User: The target is imidazole glycerol phosphate synthase subunit HisH.

Target sequence: MKVLLIDYGTSNINSIYNSLKKMKKIQIFINNFKIKKYDKIIFPGQGHIKSSMDFILNKENIFEYIKNTHILGICIGYHIFFNKSEEDIFSNCLGIFKENISLLTNNCCFNTYSPNIGWNNVEVIKNHKILSKIPGFFLQYFMHSYSSIFKKQNYVYAISKFNNKIFNSIIIEENKFLFQFHPEKGGYYGYQIIENFLKL

Starting nanobody, numbered sequentially: QVQLQESGGGLVQAGGSLRLSCVASGRTISGWITVWFRQAPGKERKFVAAINGDYLTYAESVKGRFTISRDNAKNTVHLQMNSLKPEDTAVYYCHSVDPSSLDFYWGKGTQVTVSS

Structure prediction before any mutation:
């Protein structure tokens, strides 16, 4: 199995790389865009939306991969598939989902962000085989200030809450599997999700 | 059945200017992501500039010299190239992507040659 791991240059890929190394019969390729076909592609988290988009747009075959390959998107790697992000004053993203990525809360005394950092609940609202052996309610590790706000849509598979806002913690559409939390840092259930993704 | 056609290339002396156009036929590309790449002889294609809605991005080697823009009335994306250098010599390709379908298209390219 050939897995492409994207490294935007501004992200720490060590945790996801180490999680993949634990899996048997996997070849991991970091930023190798010369291979025509991969079985899986991973857009990791951490980094900056503008630099991540700049990196993505400069790869001539990136859209062929996005169209034809199972995608695991983590945190920032989830946001890039949306329309615009409020991070860095409305950065345009790929526009595959038409909704925007919004700041989860405004503090009354500050005009900055309020990060969701640490273990928080994930509530599964729709079944998928990538969630096999995952309970309907479980803890995962979050590290973000922005997300897509919950609206009832067919592609929303899990939700979470932060500062009285409900946001989409798992989005699944066609070949795209997008997670606001970091499964590579999420213990047993985080690793189970990664394993389930690789077995798709 | 979208076709992209580049034009505006040619021979220019260093320090000069050229304006490239990428004209689309078949469908309107106003909401699409459009990217310019270039390829020097014997080398791989390299990113030059992209336009995605109001968002513009440039390769470091062309920043401040090149400007990407869009003319929706003419279904055209432009690349204004100023202060040209011999290292800008390449075939320039237009690449456009519909984000709703992920259908993507390439133009046939236009040659830019910058003499010293």
């Amino acid at each position: 199995m050939k897995v492409l791991l994207i490294d935007y240059g501004t992200s720490n890929i060590n945790s996801i790389y180490n999680s993949l190394k634990k899996m048997k019969k996997i070849q991991i390729f970091i930023n190798n865009f010369k291979i025509k076909k991969y079985d899986k592609i991973i857009f990791p988290g951490q980094g900056h939306i503008k630099s991540s988009m700049d990196f993505i747009l400069n790869k001539e075959n990136i859209f062929e991969y996005i169209k034809n390959t199972h995608i695991l998107g983590i945190c920032i790697g989830y946001h890039i598939f949306f329309n615009k992000s409020e991070e860095d004053i409305f950065s345009n993203c790929l526009g595959i989902f038409k909704e925007n990525i919004s700041l989860l809360t405004n503090n009354c005394c500050f005009n900055t962000y309020s990060p969701n950092i640490g273990w928080n609940n994930v509530e599964v609202i729709k079944n998928h085989k990538i969630l096999s052996k995952i309970p309907g309610f479980f803890l995962q590790y979050f590290m973000h200030s922005y997300s897509s706000i919950f609206k009832k849509q067919n592609y929303v598979y899990a939700i979470s809450k932060f500062n009285n806002k409900i946001f989409n913690s798992i989005i699944i559409e066609e070949n795209k599997f997008l997670f606001q939390f970091h499964p590579e840092k999420g213990g047993y259930y985080g690793y189970q999700i990664i394993e389930n993704f690789l077995k798709l | 059945q979208v076709q992209l056609q580049e034009s505006g290339g040619g021979l220019v002396q260093a320090g000069g200017s050229l304006r490239l156009s990428c004209v689309a036929s078949g469908r309107t590309i106003s909401g699409w992501i459009t990217v310019w790449f270039r390829q020097a002889p014997g080398k791989e294609r390299k990113f030059v500039a992209a336009i995605n809605g109001d968002y513009l991005t440039y390769a470091e080697s062309v920043k401040g010299r090149f400007t990407i823009s869009r003319d929706n009335a003419k279904n055209t994306v432009h690349l204004q190239m100023n202060s040209l250098k011999p290292e800008d010599t390449a075939v320039y390709y237009c690449h456009s992507v519909d984000p709703s379908s992920l259908d993507f298209y390439w133009g046939k390219g236009t040659q830019v040659t910058v003499s010293s």

Reply: All the structures and binding effects here, however plausible, are computed predictions and not measurements.

User: In the binder's CDR3, Pro99 rests on target Gly95, and Ser100 grazes target Lys98. True or false: arginine in place of Pro99, with leucine in place of Ser100, would boost affinity.

Reply: False; predicted affinity goes down, so the starting design remains the reference. The model cannot place this variant reliably. Losing proline's rigid ring may loosen the loop, though either edit could be responsible.

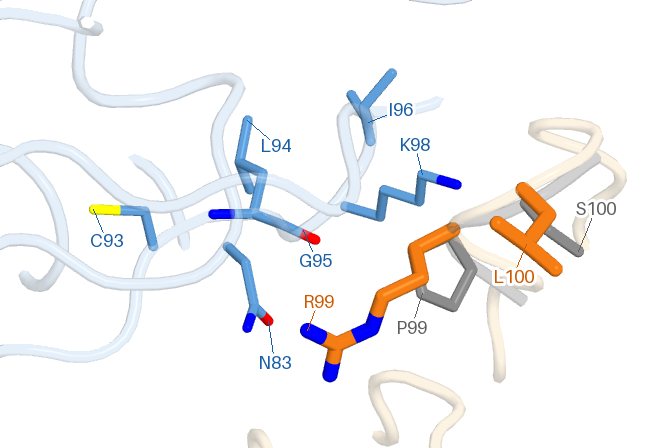
Arg99 and Leu100 near target Gly95 and Lys98, with old side chains gray, new ones orange and target residues blue. In every panel, a dashed line is a polar contact in that particular model; the discussion ignores those that don't recur across predictions.

User: CDR3's Leu102 sits against target Ile66, Lys67 and Ile96. Does tyrosine in place of Leu102 cost us anything?

Reply: Yes, a great deal of predicted binding, and the reference stays. No dependable complex emerges. A long, rigid phenol probably fits poorly where leucine nestles between the target's isoleucines.

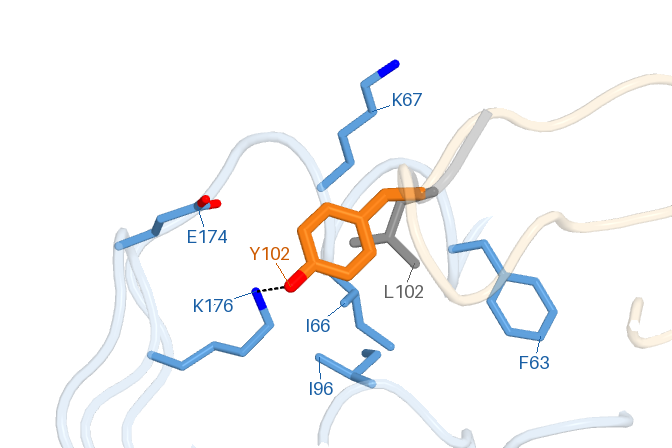
Tyrosine in place of Leu102, near target Ile66, Lys67 and Ile96.

User: Back to the binder residues beside target Gly95 and Lys98. With phenylalanine in place of Pro99 and tyrosine in place of Ser100, does binding go down?

Reply: Yes, it is predicted to drop sharply, so neither edit is kept. The binding geometry is uncertain, but adjacent aromatic rings may crowd the target's loop, and proline's backbone restraint is gone again.

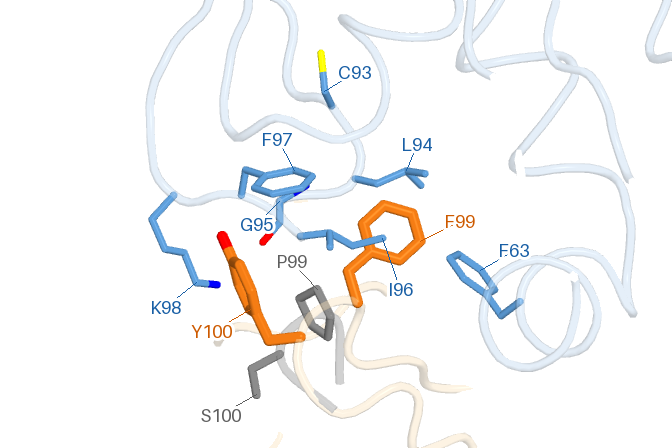
Phe99 and Tyr100, laid onto the earlier design's pose, near target Gly95 and Lys98.

User: Ile33 in CDR1 contacts target Phe63 and Leu94. Tyr55 in CDR2 lies against target Lys50 and Asn92 and hydrogen-bonds to target Asp54. What's the verdict on valine in place of Ile33 plus asparagine in place of Tyr55?

Reply: Unfavourable, with much weaker predicted binding; the reference holds. There is no trustworthy structure to inspect. Both edits shrink side chains that touch the target, so lost packing is plausible at either position.

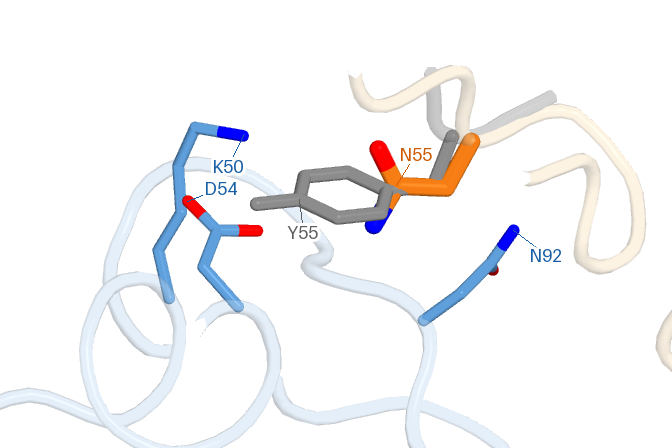
Asparagine in place of Tyr55, near target Lys50, Asp54 and Asn92.

User: Binder Pro99 covers target Gly95, while Leu102 meets target Ile66, Lys67 and Ile96. State whether methionine in place of Pro99, with isoleucine in place of Leu102, is favourable or unfavourable.

Reply: Strongly unfavourable in the prediction, and both are dropped. The model finds no convincing arrangement. Both replacements are hydrophobic, which suggests that this stretch of CDR3 needs a particular shape as well.

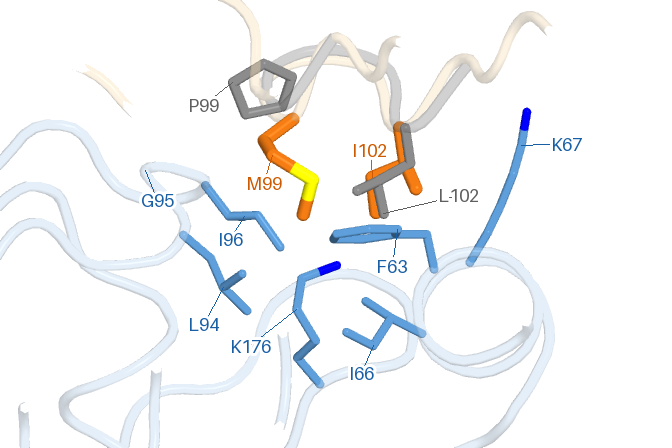
Met99 and Ile102 near target Ile66, Lys67, Gly95 and Ile96.

User: CDR3's Phe104 lies on target Phe63 and Glu64. True or false: isoleucine in place of Phe104 would boost affinity.

Reply: True, predicted affinity rises a lot, and this design becomes the reference. Ile104 touches the same residues, and the backbone of binder Leu102 gains a hydrogen bond to target Lys67. The more compact side chain may let CDR3 settle closer to the target's helix.

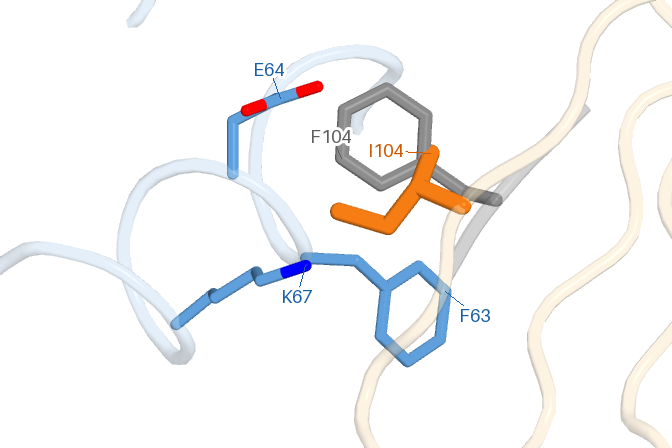
Isoleucine in place of Phe104, near target Phe63, Glu64 and Lys67.

User: In CDR2, Tyr55 now leans on target Asp54 and Asn92, and both it and Thr57 hydrogen-bond to that aspartate. Is there a cost to threonine in place of Tyr55 plus serine in place of Thr57?

Reply: No, predicted binding improves, and both enter the reference. Thr55 contacts target Lys50 and Asn92, hydrogen-bonding to the latter's side chain and backbone. Ser57 bonds to target Lys50 and Asp54. The backbones of binder Asp54 and Leu56 also gain bonds, to target Asn92 and Lys50 respectively, and binder Asn52 now touches Asn92. Short hydroxyl side chains seem to draw CDR2 into this polar patch, though the credit belongs to the pair.

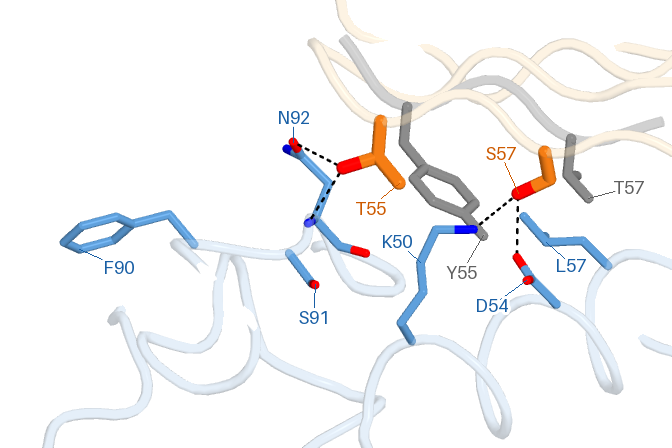
Thr55 and Ser57 near target Lys50, Asp54 and Asn92.

User: Binder Ile104 rests on target Phe63 and Glu64. Does binding go down with leucine in place of Ile104?

Reply: Yes, steeply in the prediction, so isoleucine stays. Leu104 keeps those partners, but elsewhere binder Ile33 loses target Leu57, Phe37 loses target Asn58, and Ser57 loses its bond to target Lys50. Branching farther from the backbone may shift how the whole binder sits.

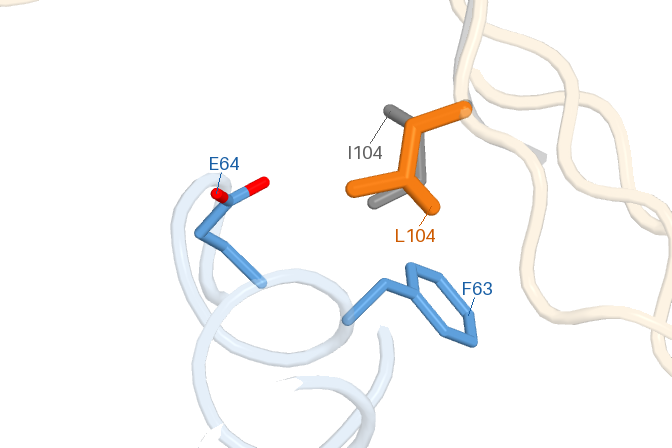
Leucine in place of Ile104, near target Phe63 and Glu64.

User: Binder Ile33 touches target Leu57, Phe63 and Leu94, while Thr55 contacts target Lys50 and hydrogen-bonds to Asn92. What's the verdict on leucine in place of Ile33 with alanine in place of Thr55?

Reply: Unfavourable, with far weaker computed binding, and the reference is unchanged. The variant's placement is too uncertain to read. Alanine lacks threonine's hydroxyl and leucine reshapes a hydrophobic contact; either could matter.

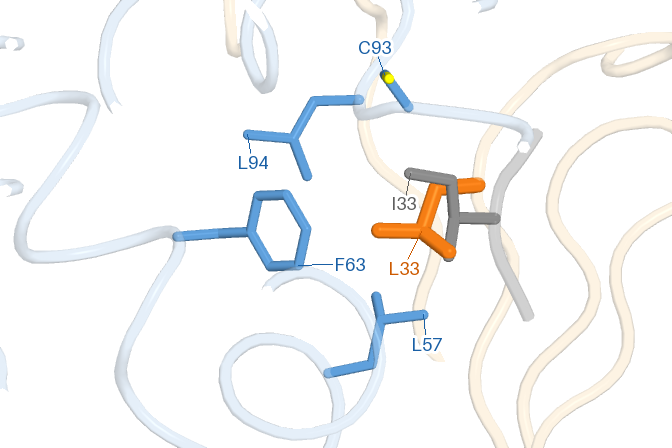
Leucine in place of Ile33, near target Leu57, Phe63 and Leu94.

User: CDR2's Asn52 touches target Asn92 and hydrogen-bonds to the backbone of target Cys93. CDR3's Asp103 forms a salt bridge with target Lys67. Is valine in place of Asn52, with glycine in place of Asp103, favourable or unfavourable?

Reply: Favourable by prediction, giving a new reference with both edits. Val52 packs against target Leu57 and Asn92, while Gly103 only brushes Lys67. Binder Pro99 gains target Ile96 and Ile104 gains Lys67, although Ile33 loses Leu57. Added packing apparently outweighs the lost hydrogen bond and salt bridge, perhaps helped by glycine's flexibility, but the edits' effects cannot be separated.

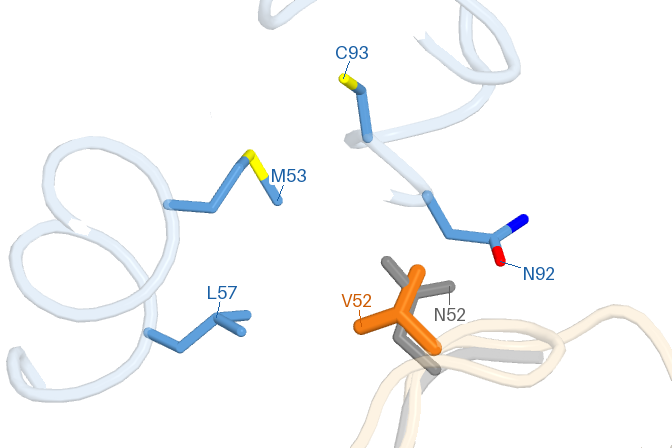
Valine in place of Asn52, near target Leu57, Asn92 and Cys93.

User: Binder Ile33 sits on target Phe63 and Leu94, and CDR2's Ala50 on target Leu57. True or false: histidine in place of Ile33, with leucine in place of Ala50, would boost affinity.

Reply: False; predicted affinity falls heavily, and neither is kept. Both retain their partners, and His33 adds a hydrogen bond to the backbone of target Leu94. However, binder Phe47 loses target Leu57, Thr55 loses target Lys50, and binder Asp54 loses its bond to target Asn92. Extra bulk may wedge the surfaces apart, or histidine may be too polar for this patch.

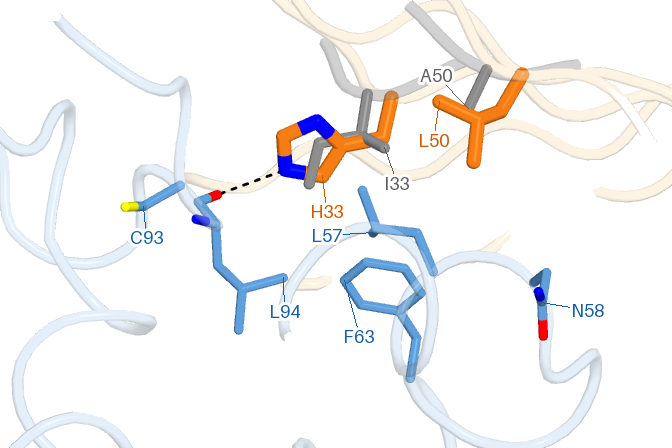
His33 and Leu50 near target Leu57, Phe63 and Leu94.

User: Binder Pro99 now spans target Gly95 and Ile96. Does leucine in place of Pro99 cost us anything?

Reply: Yes, predicted binding weakens, so proline stays. Leu99 contacts target Leu94 and Gly95 but not Ile96, and binder Leu102 loses target Ile66. This lone edit supports the idea that proline holds CDR3 in shape for its neighbours.

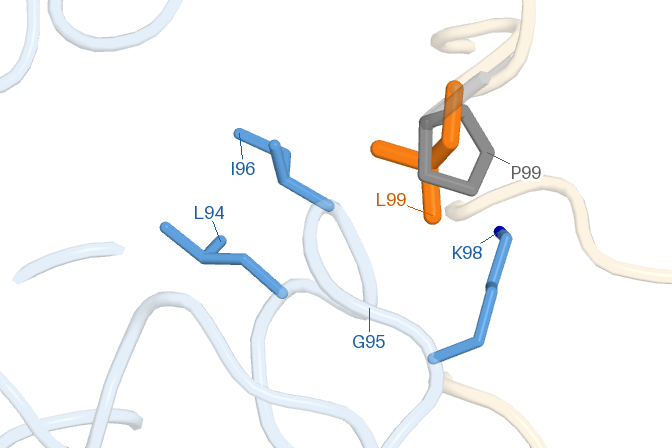
Leucine in place of Pro99, near target Leu94, Gly95 and Ile96.

User: Binder Ser100 only skims target Lys98. With arginine in place of Ser100, does binding go down?

Reply: No, it stays about level in the prediction, and the reference keeps serine. Arg100 hardly meets Lys98 either. The position probably faces mostly solvent, leaving room for the like charges to avoid each other.

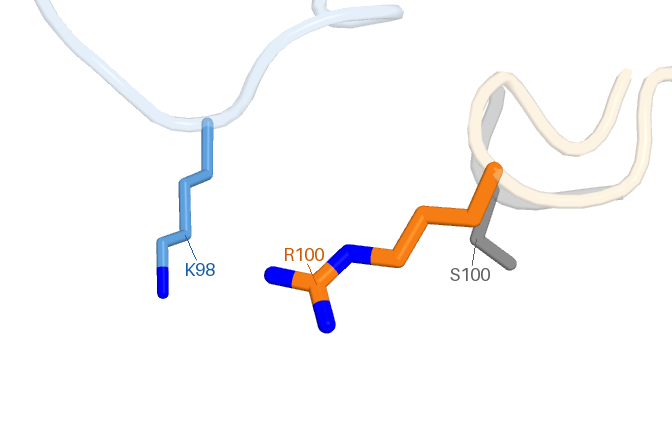
Arginine in place of Ser100, near target Lys98.

User: His95, at the base of CDR3, has glancing contact with target Glu60 and Phe63. What's the verdict on asparagine in place of His95?

Reply: Neutral. Predicted binding is essentially unchanged, and the edit is not adopted. Asn95 just grazes Phe63, and binder Ile104 loses target Lys67. Neither contact change seems to matter much.

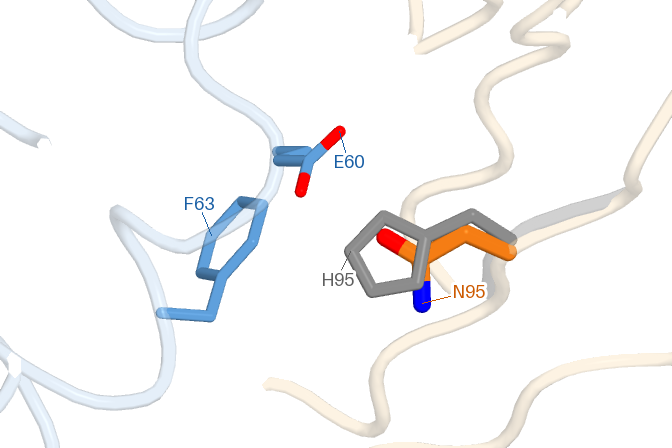
Asparagine in place of His95, near target Glu60 and Phe63.

User: CDR2's Leu56 hydrogen-bonds to target Lys50 through its backbone. State whether valine in place of Leu56 is favourable or unfavourable.

Reply: Neither; the prediction looks neutral, and leucine remains. Val56 makes the same backbone bond, which likely explains why the side chain matters little.

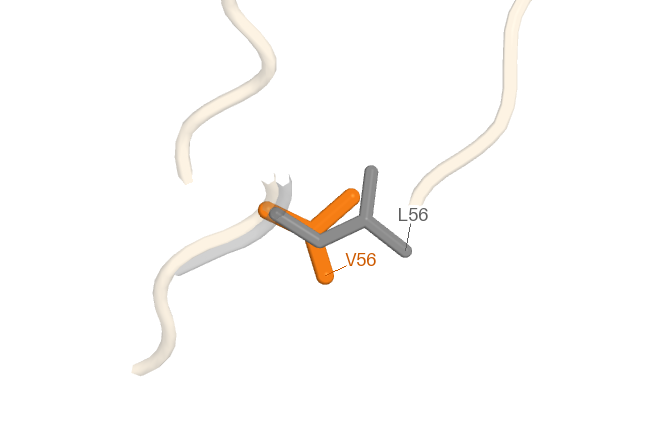
Valine in place of Leu56, with no target residue close enough to be drawn.

User: Binder Thr55 contacts target Lys50 and bonds to Asn92, while Ile104 covers target Phe63, Glu64 and Lys67. True or false: tyrosine in place of Thr55, with alanine in place of Ile104, would boost affinity.

Reply: False; predicted affinity stays roughly level, and the reference stands. Tyr55 spreads over target Lys50, Met53, Leu57 and Asn92, hydrogen-bonding to target Asp54 and the Lys50 backbone. Ala104 has no lasting contact, binder Leu56 and Ser57 lose their bonds to Lys50, and Phe37 loses target Asn58. Tyrosine's broad packing may offset those losses, or a small residue at binder position 104 may simply be tolerated.

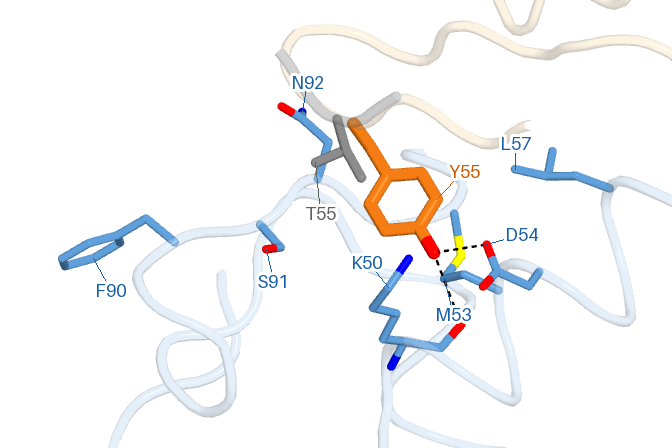
Tyrosine in place of Thr55, near target Lys50, Met53, Asp54, Leu57 and Asn92.

User: CDR1's Val35 brushes target Leu57, and binder Ala50 packs against it. Do alanine in place of Val35 and serine in place of Ala50 cost us anything?

Reply: Yes, predicted binding declines, so both are discarded. Ala35 makes no steady contact and Ser50 scarcely reaches Leu57. Binder His95 gains target Phe63, but Val52 loses target Leu57, Phe37 loses target Asn58, and Ile104 loses target Lys67. Together the edits probably thin the hydrophobic cover around Leu57.

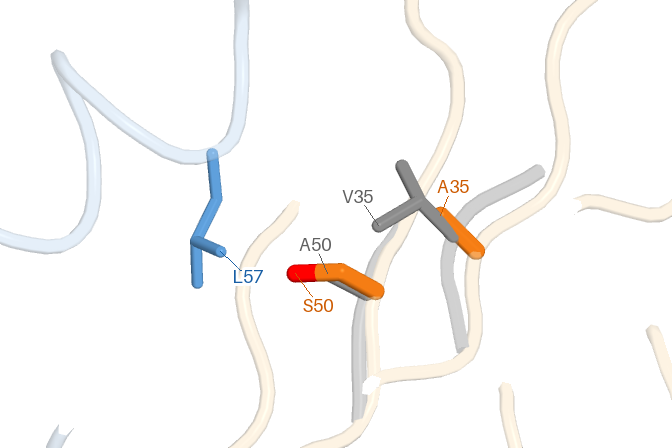
Ala35 and Ser50 near target Leu57.

User: Which design is best overall, and what does this target want?

Reply: The best carries Val52, Thr55, Ser57, Gly103 and Ile104, and is predicted to bind far better than the start, with a confidently modelled interface.

Final sequence: QVQLQESGGGLVQAGGSLRLSCVASGRTISGWITVWFRQAPGKERKFVAAIVGDTLSYAESVKGRFTISRDNAKNTVHLQMNSLKPEDTAVYYCHSVDPSSLGIYWGKGTQVTVSS

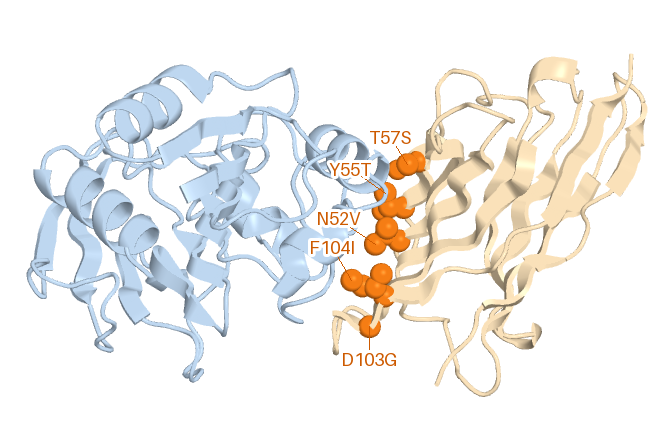
The whole final complex, target pale blue and binder pale orange, with side chains that differ from the start as orange spheres.

The predictions favor closely fitted hydrophobic cover for target Leu57, Phe63 and Leu94, supplied by binder Ile33, Phe47, Ala50, Val52 and Val97. In CDR3 they favor rigid Pro99 against target Gly95 and Ile96, Leu102 between target Ile66 and Ile96, and isoleucine over phenylalanine or leucine at position 104.

At target Lys50, Asp54 and Asn92, they favor hydrogen-bonding partners, here binder Thr55, Ser57 and the CDR2 backbone. The framework contributes too, through positions that were never varied: Phe37, Arg45 and Trp106 meet target Glu60, and Glu44 pairs with target Lys34.

Binder positions 56, 95 and 100 tolerate the single edits tried, and the salt bridge to target Lys67 appears dispensable. The predictions argue against replacing Pro99, putting tyrosine at 102, or assuming that leucine and isoleucine are interchangeable. Changes to binder Ile33 and Ala50 also look risky, though they appear only in paired edits.